Our target is a glutathione transferase from the Agaricomycetes fungi.

Here is its sequence: MVKLYGFSTSTCTRLVALVCKEKEIPYELISVDLTKGEQKLPGFVEKQPFGQVPYIDDDGFILYESRAIARYLSKKYSNQGTSLIPTDPQAEALFEQAASVELTNFSSFVAPICVEKVFKPRRGLQTNEDKVNELLTALAPKLDTYEVILGKQQYLAGDDVTLADLSHLPYGTMFNQIYGELFESRPNVARWWKAISNRPSWLAVKGGA

And here is our starting minibinder: GPEDLSEEWFEVFSFEQLLNIGRVRYAKKYGLDPSSPEPSEEQLVDFLNTPDGRDAVGDVLYDVMF

In silico complex, binder last:
């Protein structure tokens, strides 16, 4: 049984839990209490040297980095649940292209916006609205490009959902709560977002892994 | 008590979780070891309202959210 060492509400822990739901992989959440600093204990750091959640223990195989874990599980359990990574070499390359797009053209803008709009106020700091506006201005043409891509195909890597689409869910959900009009004003993005964000796998874990 | 802490923190953390965050950073700041007397709830609430305490909550919040 896959043991998921994580914190139930952590965005990265929920990404791994999401993949387990999609692949129909039974897992056990082993709670690592971030509020007690358990991720900094020597026993934890021996498994995850950056002192961060999550990591998995798959019958003695230790792996950290949520995107790496997601790929590992998707490939190991390729014969069950949703197919998340194509096996054809060209289709797999298009998947990797879309996964890189998520990191470099979506999360690289959305994560700093969430720092300014969500994290800073909760720490008692003032949002830098000029920085948010600069990031939104840079993000807007990226979403326009998403709109064109999604007008030609159902998902970012082709006509089938992949891990590249699903990787948008943790940060995208947070972003959409603040700036939902940016997705809604782009019909193909809106259709795509509605399709992935209403998947039973995400609904099962969005409140906690 | 809980009324002395930032209301926004309770969107993510319970009061007990906030005391845990405070206890960890308090122990590190003052060089406490496991044999040291634990800080009182009042001491932890007061500490959480200092810059070091707010920084500790922010660090854990960042790890949860990002």

The site on the target combines a stretch from Phe7 to Cys12, a patch around Thr35 and Lys36, hydrophobic residues such as Phe119 and Met174, and a positively charged pair, Arg122 and Arg123. Every structure and outcome we discuss is computed rather than measured. Each variant mutates the incumbent, our best binder so far, and is compared with it.

## Variant 1: position 20

We begin with Asn20→Gln, which is predicted to weaken binding greatly. In the binder's second helix, asparagine rests against the target's Thr35 and Lys36. Glutamine keeps only Lys36, and the binder's Ile21 loses its backbone hydrogen bond to Thr35. One extra methylene may be enough to disturb a close fit.

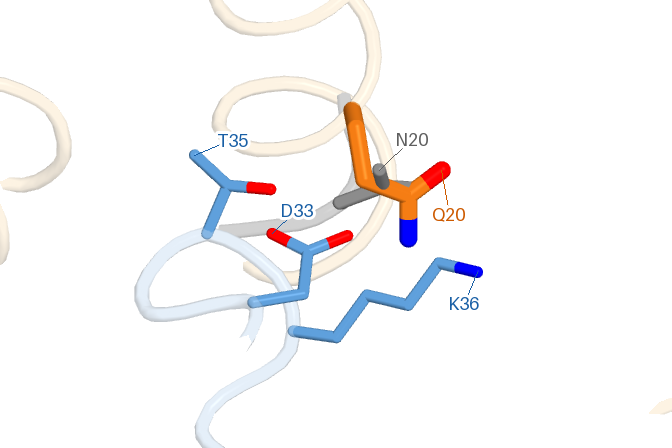
Asn20→Gln beside target Asp33, Thr35 and Lys36, with the old side chain gray, the new one orange and target residues blue. Only one of the repeated predictions is pictured each time, with dashes for its possible hydrogen bonds; the discussion ignores those that don't recur across predictions.

## Variant 2: position 11

Glu11→Asn, in the first helix, is inferior by the score. Glutamate forms a salt bridge with target Arg122, which the shorter, neutral asparagine hardly reaches. Losing that charge pair is the likely cost.

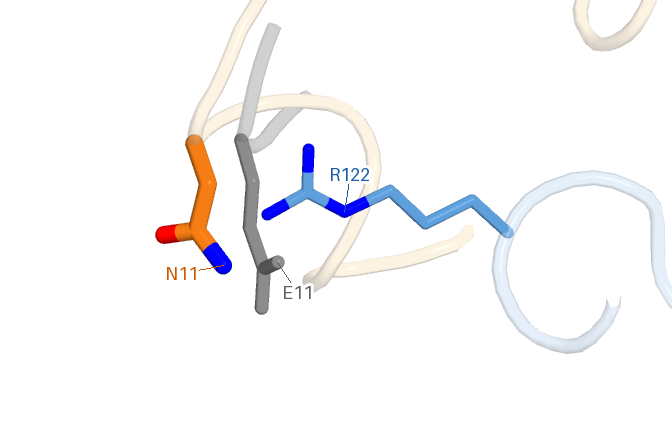
Glu11→Asn beside target Arg122.

## Variant 3: positions 61 and 63

Together, Leu61→Tyr and Asp63→Asn are predicted to destabilize the complex severely. In the fourth helix, leucine lies against target Phe119 and Arg122, while aspartate grazes target Ser10, Leu34 and Gln39. The variant cannot be placed reliably, so we have no new contacts to interpret.

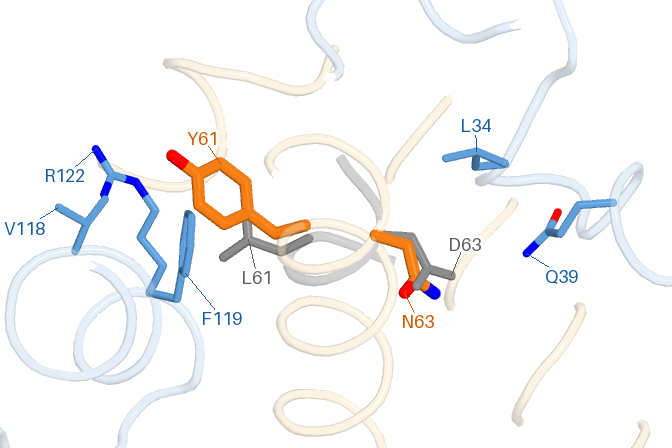
Leu61→Tyr and Asp63→Asn with target Leu34, Gln39, Val118, Phe119 and Arg122.

## Variant 4: position 54

Arg54→Tyr, also in the fourth helix, is predicted to strengthen binding. Arginine only brushes target Arg123, whereas tyrosine settles against both Arg123 and Gly124. A flat ring plausibly suits the surface offered by an arginine side chain and a glycine backbone. This becomes our incumbent.

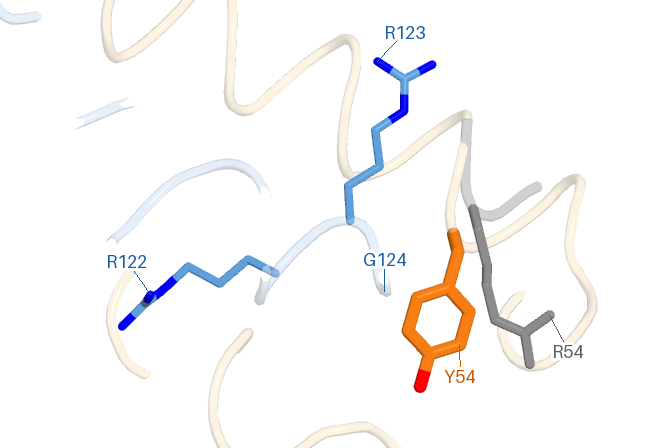
Arg54→Tyr beside target Arg122, Arg123 and Gly124.

## Variant 5: positions 12 and 64

Now take Val12→Trp with Val64→Ile, a pair that is superior by the score. Valine 12 scarcely meets target Arg122, but tryptophan reaches from the first helix to target Val118 and Met174. Isoleucine preserves valine's packing on target Phe7 and its backbone hydrogen bonds to Thr11. Extra hydrophobic burial by tryptophan may explain the gain, though neither mutation is tested alone. We carry both forward.

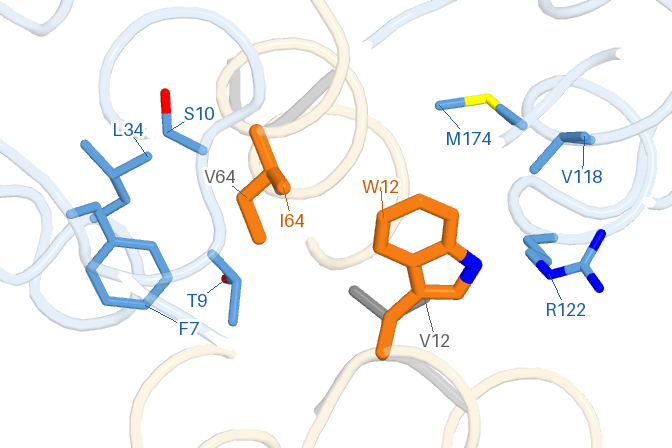
Val12→Trp and Val64→Ile with target residues including Phe7, Val118, Arg122 and Met174.

## Variant 6: positions 9, 17, 19 and 54

Combining Trp9→Tyr, Gln17→Glu, Leu19→Met and Tyr54→Arg is predicted to weaken binding sharply. Position 9 gives up its packing and hydrogen bond with target Arg122, and position 54 now only skims target Arg123 and Gly124. Position 17 still meets target Thr35, while 19 has no lasting contact either way. Suspicion therefore falls on the changes at 9 and 54.

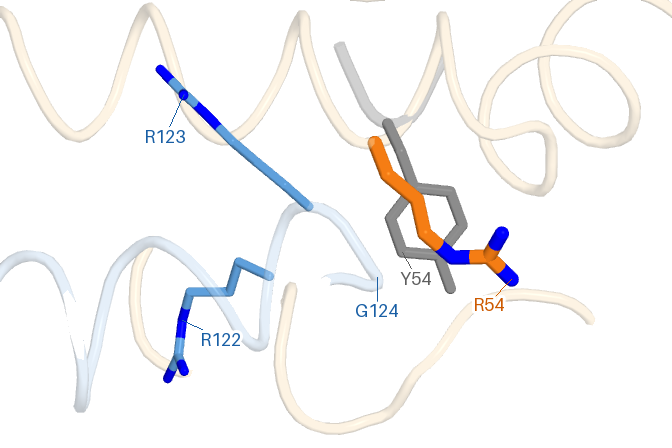
Tyr54→Arg beside target Arg122, Arg123 and Gly124.

## Variant 7: positions 58, 62, 64 and 65

In the fourth helix, Gly58→Ile, Tyr62→Leu, Ile64→Leu and Met65→Phe give a far inferior design by the score. Contacts at 58 and 62 change little, and Leu64 adds target Ser10 and Leu34. Phe65, however, loses methionine's packing on target Cys114 and Val118 and the backbone hydrogen bond to Thr11. The binder's Glu8, Trp9 and Leu61 also lose contacts with target Arg122, suggesting a wider shift in fit.

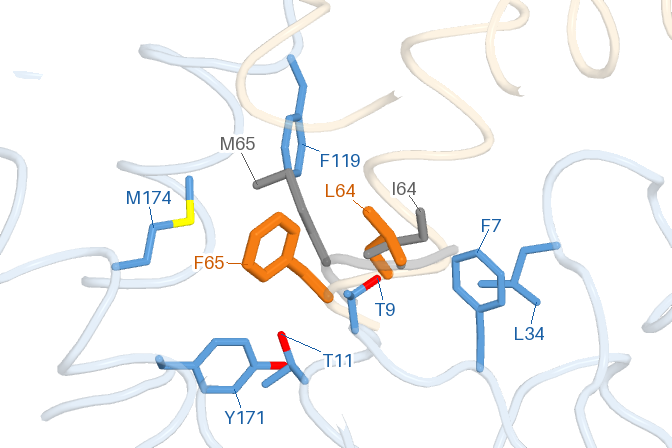
Met65→Phe and Ile64→Leu with target residues including Phe7, Thr11, Leu34, Phe119 and Met174.

## Variant 8: positions 19, 40, 43 and 65

Leu19→Met, Ser40→Thr, Gln43→Glu and Met65→Tyr are jointly predicted to stabilize the complex. The first three positions make no persistent target contact before or after. At 65, tyrosine adds packing on target Ala111 and Tyr171, giving up Val118 and a backbone hydrogen bond to Tyr171. Meanwhile, the binder's Asp55 and Gly58 gain backbone hydrogen bonds with target Arg123. The ring may fill this largely hydrophobic pocket better, but we cannot separate its contribution. All four mutations join the incumbent.

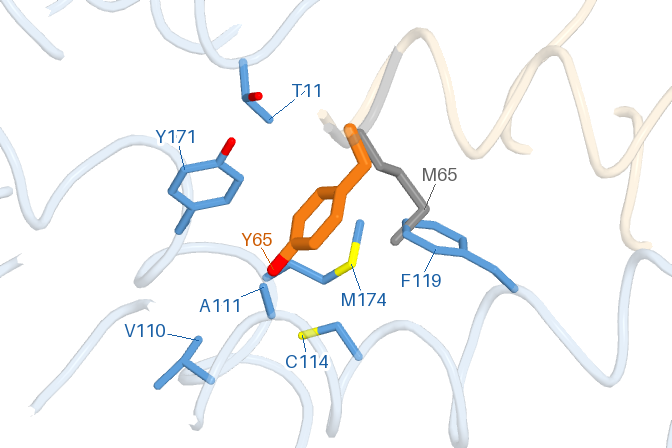
Met65→Tyr among target residues including Ala111, Cys114, Phe119, Tyr171 and Met174.

## Variant 9: positions 9 and 54

Next come Trp9→Gln and Tyr54→Glu, predicted to weaken binding greatly. Glutamine loses tryptophan's hydrogen bond to the backbone of target Arg122. You might expect glutamate to pair with target Arg123, yet it makes only glancing contact, and tyrosine's packing disappears. Shape seems to matter more than charge here.

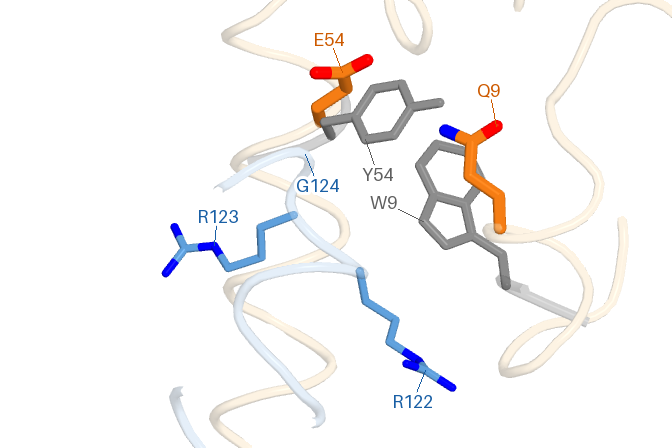
Trp9→Gln and Tyr54→Glu near target Arg122, Arg123 and Gly124.

## Variant 10: positions 12 and 54

With Trp12→Val and Tyr54→Arg, two starting residues return, and the result is inferior by the score. Tryptophan's contacts, by now with target Phe119 and Met174, vanish, and arginine only grazes target Arg123 and Gly124. This fits the idea that both rings supply useful packing.

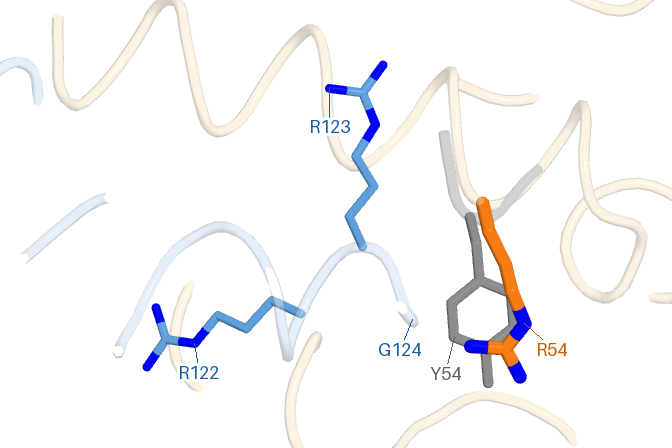
Tyr54→Arg with target Arg122, Arg123 and Gly124.

## Variant 11: positions 11 and 21

Pairing Glu11→Arg with Ile21→Leu is predicted to destabilize the complex severely. Leucine keeps isoleucine's contacts with target Thr35. At 11, though, the salt bridge gives way to a positive charge close to target Arg122, and the binder's Trp12 leaves its hydrophobic partners. Repulsion is a reasonable explanation.

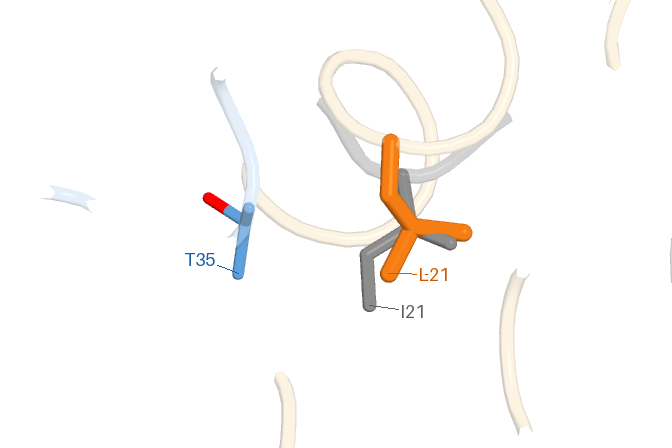
Ile21→Leu beside target Thr35.

## Variant 12: positions 20 and 66

Asn20→Leu with Phe66→Leu is far inferior by the score. In the incumbent, asparagine meets target Thr35 and Lys36, and the terminal phenylalanine covers target Ala111 and Val115. We remove a polar amide and an aromatic ring, but no trustworthy bound arrangement emerges to tell us which matters.

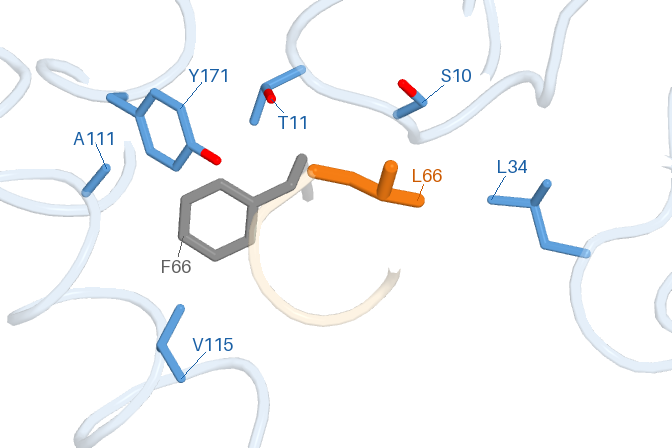
Phe66→Leu with target residues including Ala111, Val115 and Tyr171.

## Variant 13: position 64

On its own, Ile64→Tyr is predicted to weaken binding drastically. Isoleucine sits against target Phe7 while its backbone hydrogen-bonds to that of target Thr11. With tyrosine, the binder's placement is uncertain. Perhaps the ring is too bulky where the two backbones approach so closely.

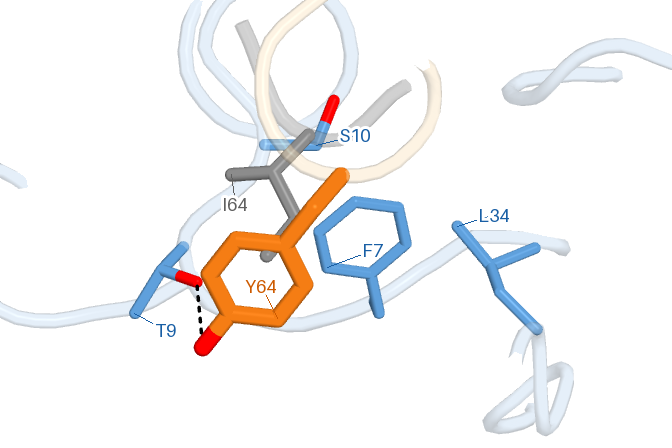
Ile64→Tyr with target Phe7, Thr9, Ser10 and Leu34.

## Variant 14: positions 24 and 61

Val24→Asp and Leu61→Tyr are predicted to destabilize the complex greatly. Valine leans on target Lys36, which aspartate hardly contacts despite its opposite charge. Tyr61 keeps target Phe119 but trades Arg122 for Val118, and the binder's Asp55 and Gly58 lose their backbone hydrogen bonds with target Arg123. The larger ring may displace the fourth helix, though either mutation could contribute.

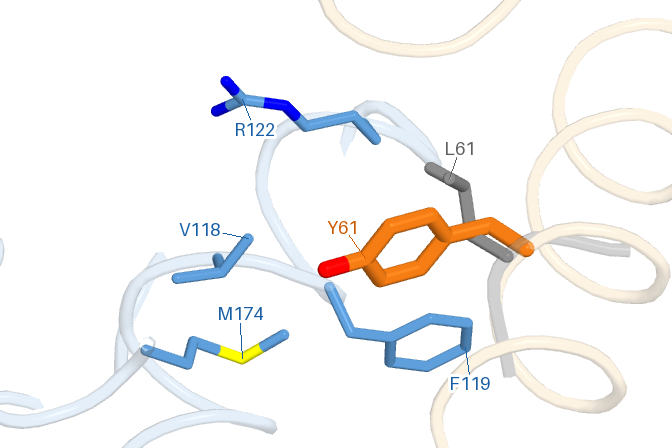
Leu61→Tyr among target Val118, Phe119, Arg122 and Met174.

## Variant 15: positions 21 and 24

The combination of Ile21→Leu and Val24→Tyr is inferior by the score. Tyrosine retains target Lys36 and adds Gly37. However, position 21 loses its backbone hydrogen bond to target Thr35, and the binder's Gln17 and Asn20 stop packing there. Leucine kept that bond in variant 11, so the tyrosine may be prying the second helix away.

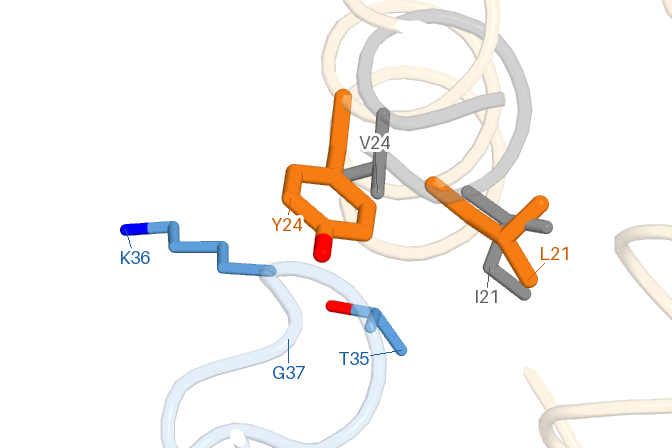
Ile21→Leu and Val24→Tyr beside target Thr35, Lys36 and Gly37.

## What this target wants

Our best design is variant 8, far superior to the start by the score and with a confidently predicted interface. It carries Val12→Trp, Leu19→Met, Ser40→Thr, Gln43→Glu, Arg54→Tyr, Val64→Ile and Met65→Tyr.

Here is its sequence: GPEDLSEEWFEWFSFEQLMNIGRVRYAKKYGLDPSSPEPTEEELVDFLNTPDGYDAVGDVLYDIYF

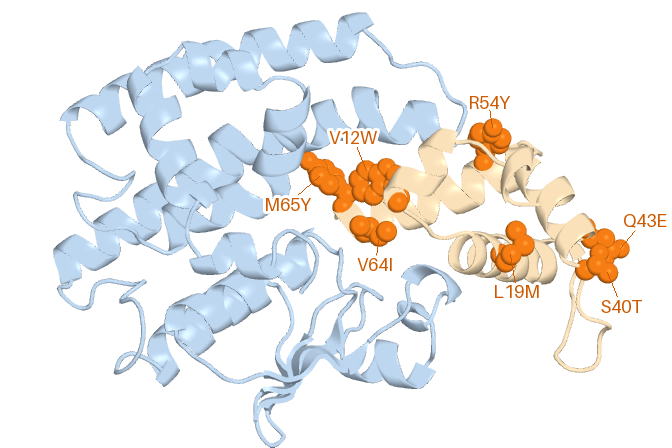
The final complex, with the target pale blue, the binder pale orange and side chains that differ from the start as orange spheres.

So what should you take away? Around the target's Arg122 and Arg123, the predictions favor a binder offering both acids and rings: Glu11, Asp55 and Asp59 for salt bridges, Trp9 for a hydrogen bond, and Tyr54, the only gain traced to a single mutation, for packing. Across the hydrophobic surface, they favor the binder's Trp12, Leu61, Tyr65 and Phe66, although that evidence comes from combined mutations.

Where the backbones meet, near target Thr11 and Thr35, they favor modestly sized binder residues: aliphatic Ile64, Ile21 and Val24, and the short amide of Asn20. They argue against lengthening 20, putting tyrosine at 64, or removing the negative charge at 11. More tentatively, they also disfavor tyrosine at 24 or 61 and giving up the rings at 9, 12 and 54.